# Designing a nanobody against a YcxB family protein

A surface built from tyrosine rings, amides and backbone polar groups poses a mixed chemical problem. A binder has to cover the nonpolar faces without stranding the hydrogen-bonding groups beside them. The site considered here, on a YcxB family protein from the Bacillus subtilis group, was of this kind, and the binder was a 113-residue nanobody. Every structure and binding outcome described here was computed rather than measured.

Target sequence: MQIVYRKNERLKRKRTYTINPQGIQIKFKNSDTLFQWYKVTAVTEYKRLILMKTSSSQMILIPKRFFTFENELHSFRELVTTYGQAKKLKLQS

Starting nanobody: QVQLQESGGGLVQPGGSLRLSCAASGTISGLYGMGWYRQAPGKERELVASIGSRGITFYAESVEGRFTISRDNVKNTLYLQMNSLKPEDTAMYYCRDFGSGSWGQGTQVTVSS

Structure prediction before any mutation:
């Protein structure tokens, strides 16, 4: 199952988030980085944002307003639960 | 808690086929899926294919149409049928159980002309 999220305030400067079974791919300007799920060590869901940590100590912040439909947030939680690390997941239901 | 053992790797010519197997033992949840990953020298381990507990599959773009993942729930064995193999498929292949997060030791696949 593939979920694609876009932040599009200006066409030239938008971040593209591709979230699928491989992980989270973030495209911004000339940068294209894949954060694979098996390297994600913690996921914490706050009221308005989601914070993710990697094994290399990188932090990925995703505003929850980027999930346009509620089923997209549900699908994200299922991906994290299925492919991520269970011990450090703090998700809202 | 889950032990995974891969087999079926080897040396094959381009265009050839191999079938990988992954025998699972121990406490198997069945609520989550399993998958095949691969790691080529100097590269990060990547998901190749996965199959969920309800049989829904995912394939990496680079292998879609050539590889087929399947699961025998009676034998607790995961399979990867690899057809039309290419040199870029050369890698160590790992089985993963998503419920436990466990990995196997890997089986080497080498595609060389």
């Amino acid at each position: 199952m593939q979920i694609v999220y876009r932040k599009n305030e200006r066409l030239k400067r938008k971040r593209t988030y591709t979230i699928n079974p491989q992980g989270i791919q973030i495209k911004f300007k000339n940068s294209d980085t894949l954060f694979q799920w098996y390297k994600v060590t913690a996921v914490t869901e706050y009221k308005r944002l989601i914070l993710m940590k990697t094994s290399s100590s990188q932090m990925i912040l995703i505003p929850k307003r980027f999930f346009t439909f509620e089923n997209e947030l549900h699908s994200f939680r299922e991906l994290v639960t299925t492919y991520g690390q269970a011990k450090k997941l703090k998700l809202q239901s | 808690q889950v032990q995974l053992q891969e087999s079926g790797g080897g040396l094959v010519q381009p265009g050839g086929s191999l079938r990988l197997s992954c025998a699972a033992s121990g406490t198997i949840s069945g609520l989550y899926g399993m998958g095949w990953y691969r790691q080529a020298p100097g590269k990060e381990r990547e998901l190749v294919a996965s199959i969920g507990s309800r049989g829904i599959t995912f394939y990496a773009e680079s292998v879609e149409g050539r590889f087929t993942i399947s699961r025998d729930n009676v034998k607790n064995t995961l399979y990867l049928q690899m057809n039309s193999l290419k040199p870029e498929d050369t890698a160590m292949y790992y089985c993963r159980d998503f419920g436990s997060g466990s990995w196997g030791q890997g089986t080497q696949v080498t595609v060389s002309s």

Residues are numbered sequentially along each chain, with no antibody numbering scheme. In the starting model, the nanobody's framework residues E44, R45 and W103 met the target's Q36, Y38 and K39. Its L47 and F58 lay against the target loop holding P21 and Q22, while its S50, R96 and F98 gathered around the target's Y83, at the end of a helix.

Substitutions always refer to the nanobody. Each variant was built on, and compared with, the baseline, meaning the best design up to that point.

## The P21 loop and the Y83 ring

The first variant combined S29D in CDR1 with F58L in CDR2. S29 had no stable contact with the target, while F58 rested on the target's P21 and Q22. Once both substitutions were in the sequence, predicted affinity was lower. The complex could not be modeled with confidence, and this variant could not separate the added charge from the missing ring.

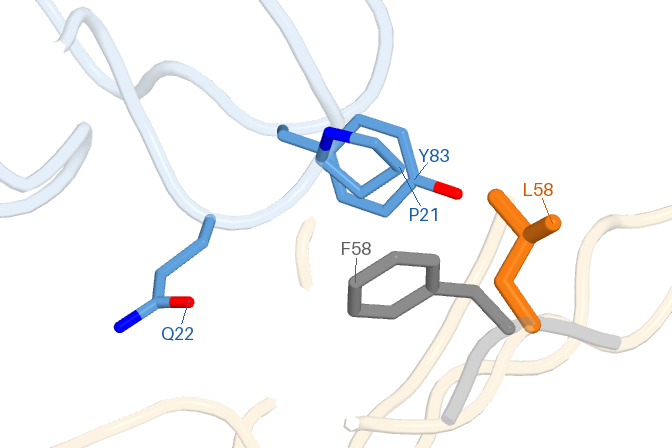
F58L near the target's P21, Q22 and Y83, with the old side chain in gray, the new one in orange and target residues in blue. Only one of the repeated predictions is pictured each time, with dashes for its possible hydrogen bonds; the text follows the consensus of the predictions, so the two can differ.

F58L was then made alone, again replacing the ring that lay on the target's P21 and Q22. This binder was expected to bind less avidly than the baseline. It also lacked a reliable pose, so S29D was not needed to explain the previous result. Leucine is hydrophobic, but it probably could not reproduce the flat face that an aromatic ring offers a proline.

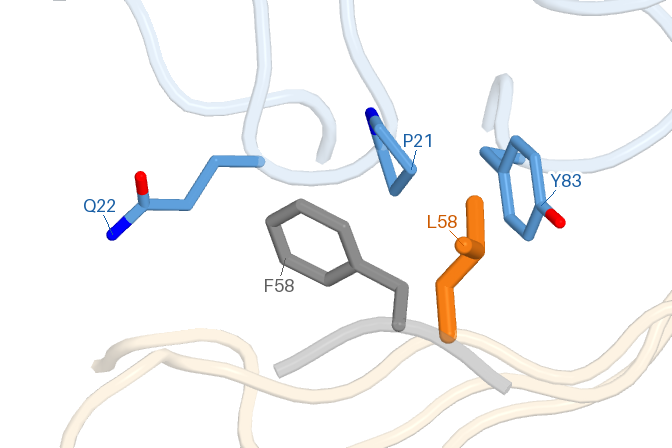
F58L beside the target's P21, Q22 and Y83.

S50I, also in CDR2, removed a hydroxyl that hydrogen-bonded to the target's Y83. Introducing it gave a large decline in predicted binding. No dependable arrangement of the two proteins emerged. A larger, wholly nonpolar side chain may have crowded the tyrosine while offering its hydroxyl no partner.

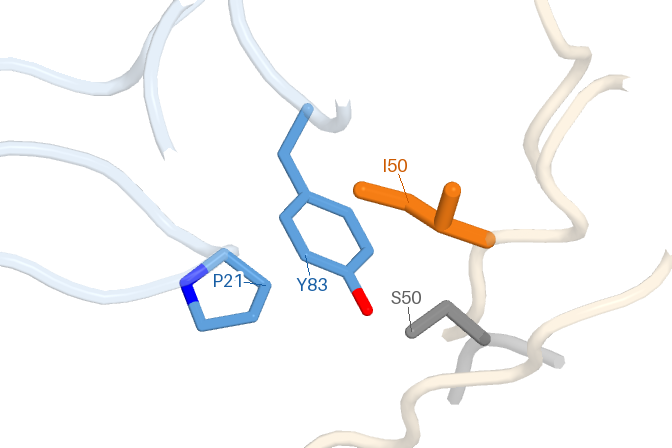
S50I with the target's P21 and Y83.

F58G stripped away the whole side chain that covered the target's P21 and Q22. Where this substitution was made, modeled affinity slipped. The nanobody's placement became uncertain, plausibly because glycine left the loop uncovered and made the nanobody's own backbone more flexible.

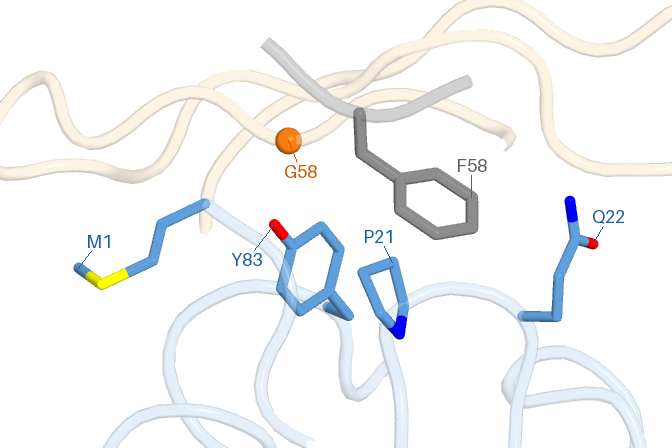
F58G with the target's M1, P21, Q22 and Y83.

The next variant modeled was S50G, which removed the serine bonded to the target's Y83 without adding any bulk. It appeared to impair binding, and no trustworthy pose was found. Crowding could not account for this result, which suggested that the small side chain itself contributed something next to Y83.

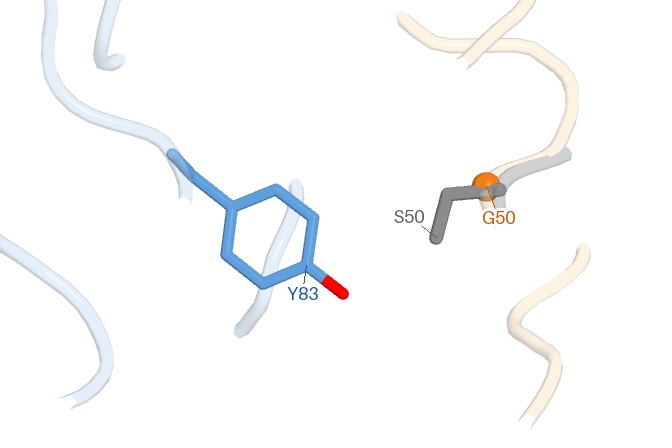
S50G next to the target's Y83.

F98T, in CDR3, exchanged a ring that lay against the target's Y83 for a short, branched alcohol. With it in the sequence, computed affinity was lower. The binding geometry was left unresolved. Threonine presumably offered too little nonpolar surface to replace a contact between two aromatic residues.

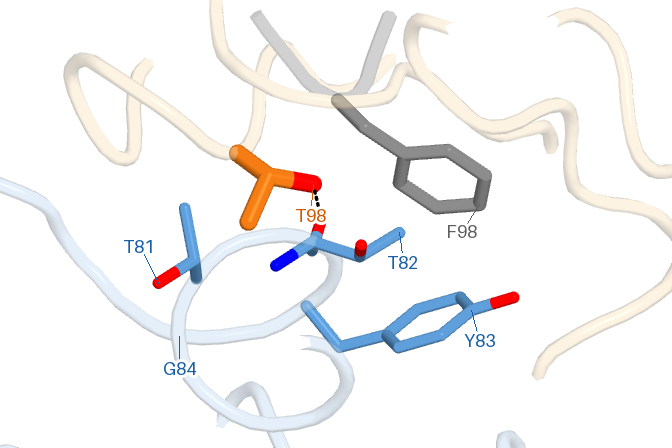
F98T with the target's T81, T82, Y83 and G84.

## The helix end from T81 to Q85

Y32T in CDR1 was paired with S50Y. Y32 only grazed the target's T81 and T82, and S50 made its hydrogen bond to the target's Y83. The binder with both was predicted to bind far less avidly than the baseline, and it had no convincing pose. Tyrosine may have been too large for position 50 despite keeping a hydroxyl, but a cost from Y32T could not be excluded.

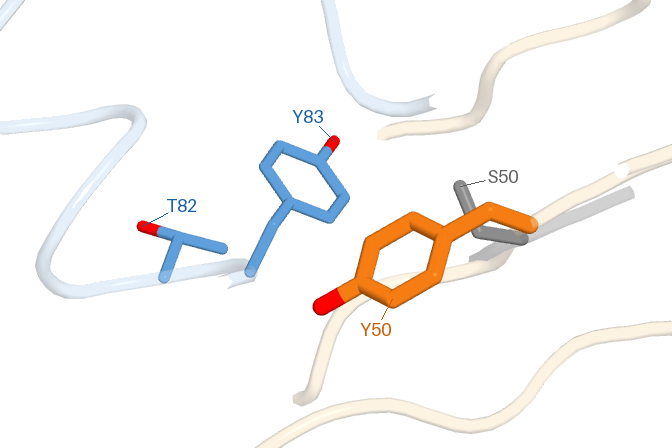
S50Y, from the variant that also carried Y32T, with the target's T82 and Y83.

R96M, in CDR3, replaced an arginine that hydrogen-bonded to the backbone of the target's Y83. Introducing it gave an improvement in predicted binding, and the variant became the baseline. M96 made only glancing contact with the target's Y38 and Q85. Elsewhere, the nanobody's R45 lost its backbone hydrogen bond to the target's Y38, and its L47 no longer leaned on the target's Q22.

These contacts did not explain the gain. One possibility was that partly burying arginine's charge had cost more than its hydrogen bond repaid, a penalty that neutral methionine would avoid.

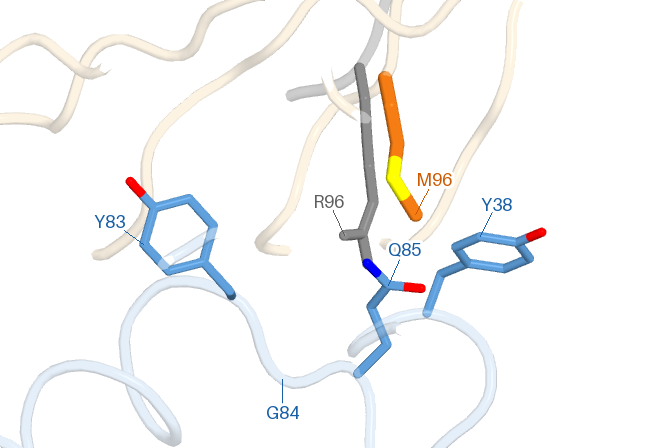
R96M among the target's Y38, Y83, G84 and Q85.

## CDR2 against P21, Q22 and Y83

On the baseline carrying M96, F58V put a small branched side chain in place of the ring spanning the target's P21 and Q22. Here predicted affinity fell. V58 still touched P21 but no longer reached Q22, which suggested that hydrophobicity was insufficient without the breadth to cover both.

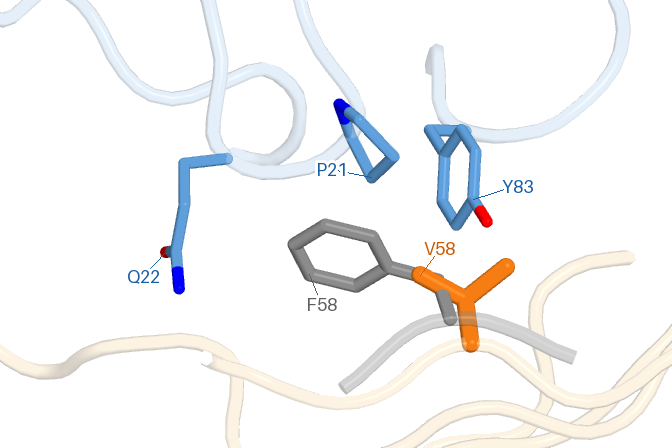
F58V facing the target's P21, Q22 and Y83.

F58Q swapped the same ring, and its contacts with the target's P21 and Q22, for a flexible amide. In the model, it appeared to impair binding severely, and the complex had no well-defined pose. Glutamine had length, but its polar tip was probably a poor match for the hydrocarbon ring of proline.

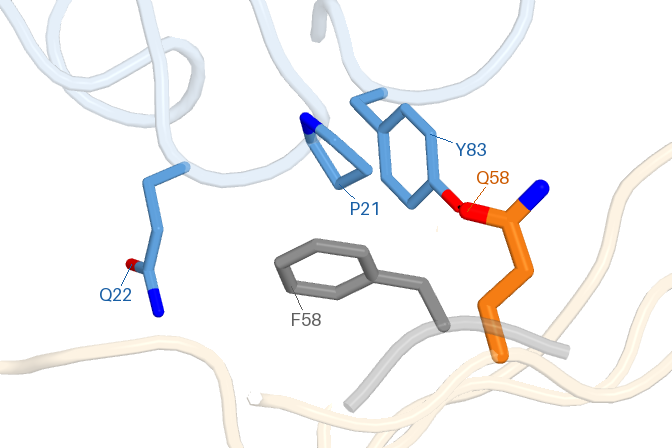
F58Q near the target's P21, Q22 and Y83.

S50I was tested again on this baseline, where the serine both hydrogen-bonded to the target's Y83 and sat snugly against it. Once isoleucine was in the sequence, predicted affinity was much lower. The pose was again unreliable. Changing nanobody position 96 had apparently done nothing to accommodate a bulky nonpolar group beside Y83.

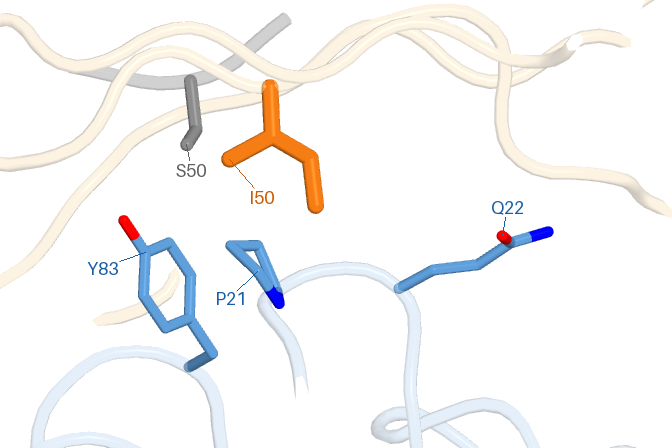
S50I on the M96 baseline, with the target's P21, Q22 and Y83.

S50D placed a carboxylate where the serine had touched and bonded to the target's Y83. This binder was expected to bind far less avidly than the baseline, and it could not be positioned with confidence. Aspartate can accept a hydrogen bond from tyrosine, but removing water from its charge is costly. The position seemed to suit a small, neutral, polar side chain.

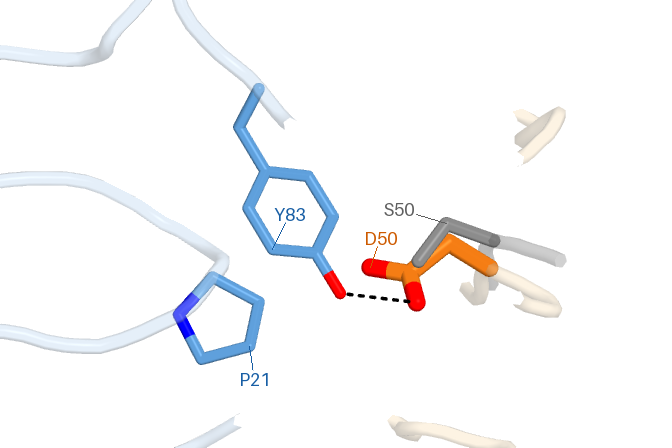
S50D beside the target's P21 and Y83.

## CDR1 at T81 and T82

Y32K replaced a tyrosine that, in this baseline, rested on the target's T81 and T82. Introducing it improved predicted binding, and it was carried forward with R96M. K32 kept the contact with T82 and added a hydrogen bond to the backbone of T81. Backbone carbonyls near the end of a helix often lack partners, so a flexible, positively charged donor plausibly suited this spot.

The change also reached further across the interface. The nanobody's R45 regained its backbone hydrogen bond to the target's Y38, and its L47 returned to the target's Q22. Its F98 gained a backbone hydrogen bond to the target's Q85. Part of the benefit may therefore have come from a better seating of the whole nanobody.

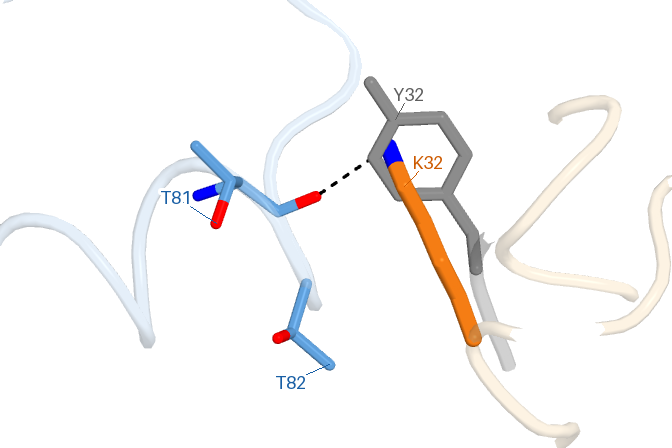
Y32K with the target's T81 and T82.

## The N20 to Q22 loop and the CDR3 contacts

With K32 and M96 in place, F58L was revisited. The phenylalanine now covered the target's N20 as well as P21 and Q22. Where leucine replaced it, modeled affinity dropped sharply. L58 touched only P21, and the nanobody's R45 lost its backbone hydrogen bond to the target's Y38. A new backbone hydrogen bond from the nanobody's G101 to the target's Q85 did not compensate. As with valine, the likely fault was incomplete coverage of the loop.

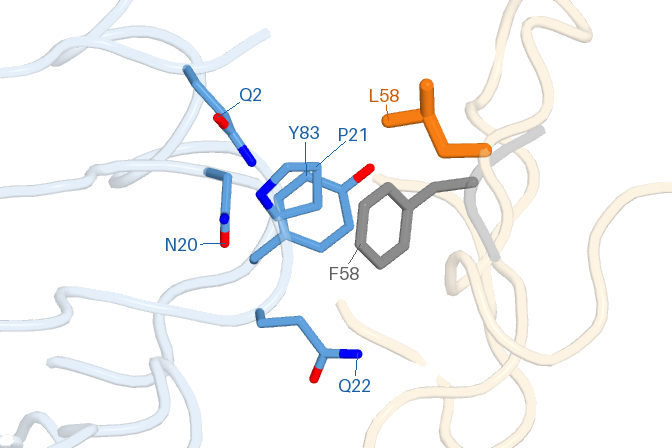
F58L with the target's Q2, N20, P21, Q22 and Y83.

F58L was next combined with M96A. F58 spanned the target's N20 to Q22, and M96 by now lay against the target's Q85. The modeled pair appeared to impair binding greatly, leaving no credible pose. Shortening both side chains presumably removed contact in two places, but F58L alone had already caused a large predicted loss, so the effect of alanine remained unknown.

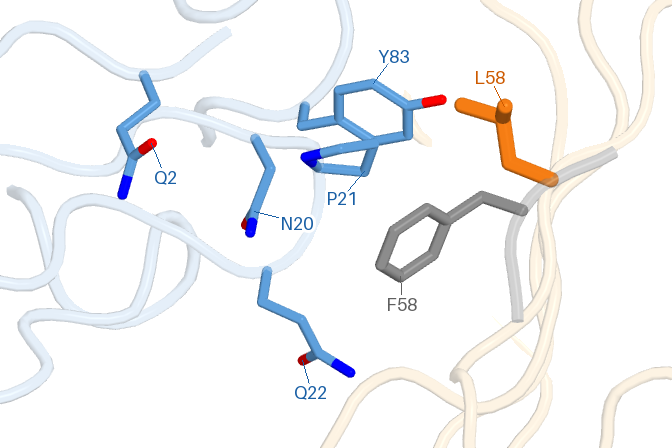
F58L, from the variant that also carried M96A, with the target's Q2, N20, P21, Q22 and Y83.

F98N replaced a residue whose ring lay on the target's Y83 and whose backbone bonded to the target's Q85. Once it was in the sequence, computed affinity was much lower. N98 still touched Y83 and hydrogen-bonded to the backbone of the target's T82, but the Q85 bond was gone. The nanobody's R45 also stopped packing against the target's Y38, and its L47 lost a backbone hydrogen bond to the target's Q22. Taken with F98T, this suggested that a small polar group could not stand in for the ring, even when it found a hydrogen bond.

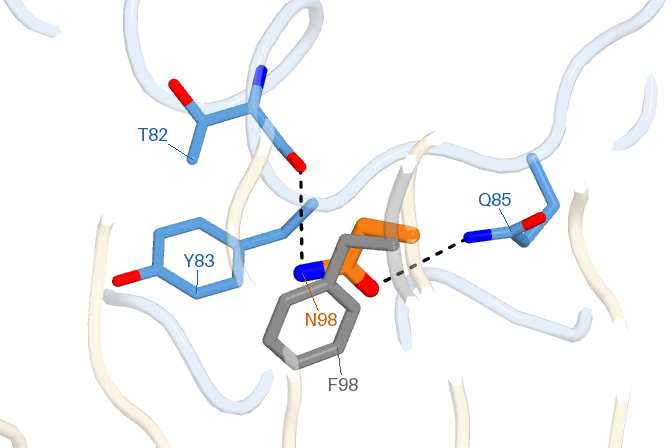
F98N among the target's T82, Y83 and Q85.

G101E added an acidic side chain in CDR3, where glycine had only brushed the target's Q85. The binder with it was predicted to bind less avidly than the baseline. E101 pressed against Q85, while the nanobody's F98 lost its backbone hydrogen bond to that residue. The added contact probably did not repay bringing a charge to the interface with no salt bridge to support it.

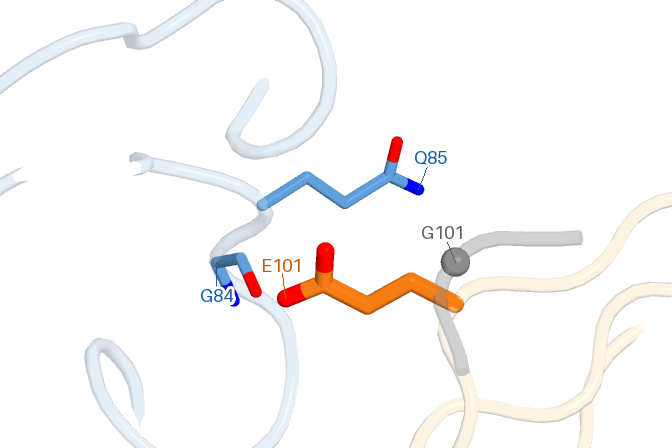
G101E next to the target's G84 and Q85.

S50T and G101Y were made together. S50 hydrogen-bonded to the target's Y83, and G101 had only its marginal contact with the target's Q85. Introducing the pair gave an improvement in predicted binding, and it became the baseline. T50 sat against Y83 without the serine's hydrogen bond. Y101 hydrogen-bonded to the backbone of the target's W37 and Y83, and nestled against the target's Y38, Y83, G84 and Q85. Meanwhile, the nanobody's L47 and F98 lost their backbone hydrogen bonds to the target's Q22 and Q85, respectively, and its M96 drew away from Q85.

Tyrosine appeared to bridge two segments of the target, using both its ring and its capacity for hydrogen bonding. Threonine stayed close to serine in size and polarity, and its contacts implied that the bond to Y83 was dispensable here. Neither substitution was tested alone, so the gain could be credited only to the pair.

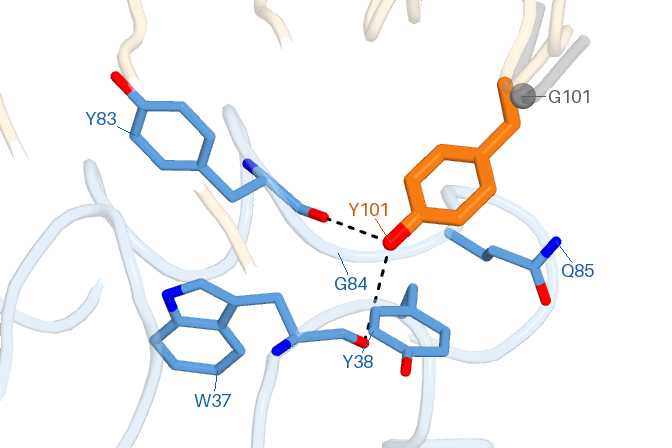
G101Y, from the variant that also carried S50T, with the target's W37, Y38, Y83, G84 and Q85.

## The assembled interface

The best design overall carried Y32K, S50T, R96M and G101Y. It was predicted to bind far better than the starting nanobody, and its interface was modeled with confidence.

Final nanobody: QVQLQESGGGLVQPGGSLRLSCAASGTISGLKGMGWYRQAPGKERELVATIGSRGITFYAESVEGRFTISRDNVKNTLYLQMNSLKPEDTAMYYCMDFGSYSWGQGTQVTVSS

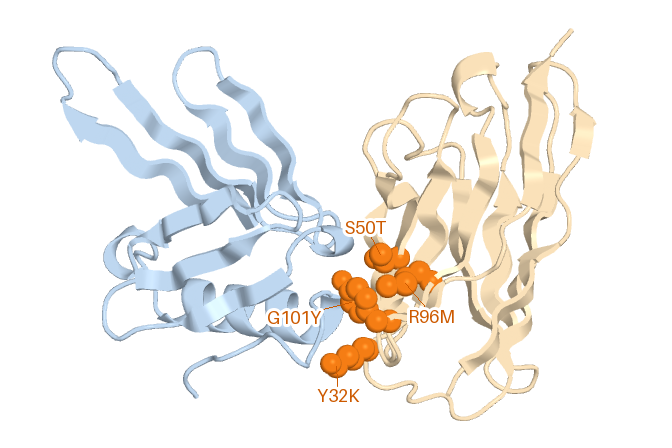
The whole final complex, with the target in pale blue, the nanobody in pale orange and the side chains that differ from the start as orange spheres.

## What the target wants from a binder

The predictions favored aromatic cover at two places: nanobody F58 across the target's N20, P21 and Q22, and nanobody F98 against the target's Y83. Beside Y83, binder position 50 suited a small, neutral side chain, either serine or, together with Y101, threonine. Within that pair, Y101 linked the target's W37 and Y38 to its Y83 through Q85. Lysine was favored at binder position 32, where it could bond to the backbone of the target's T81. Methionine was preferred to arginine at position 96, although direct contacts did not show why.

The nanobody's framework supplied the rest of the modeled interface. Its E44 formed a salt bridge with the target's K39, its Y37, R45 and W103 surrounded the target's Y38, and its L47 met the target's Q22. Backbone hydrogen bonds tied R45 and L47 to the target's Q36, and R45 to Y38 as well. These positions were never varied, so their preferences remained untested.

The predictions disfavored aliphatic, polar or glycine replacements for the binder's F58, and small polar replacements for its F98. They also disfavored glycine, isoleucine, aspartate and possibly tyrosine at position 50, and glutamate at position 101. Overall, they favored keeping the rings in place and satisfying the target's exposed backbone without crowding Y83 or burying an unpaired charge.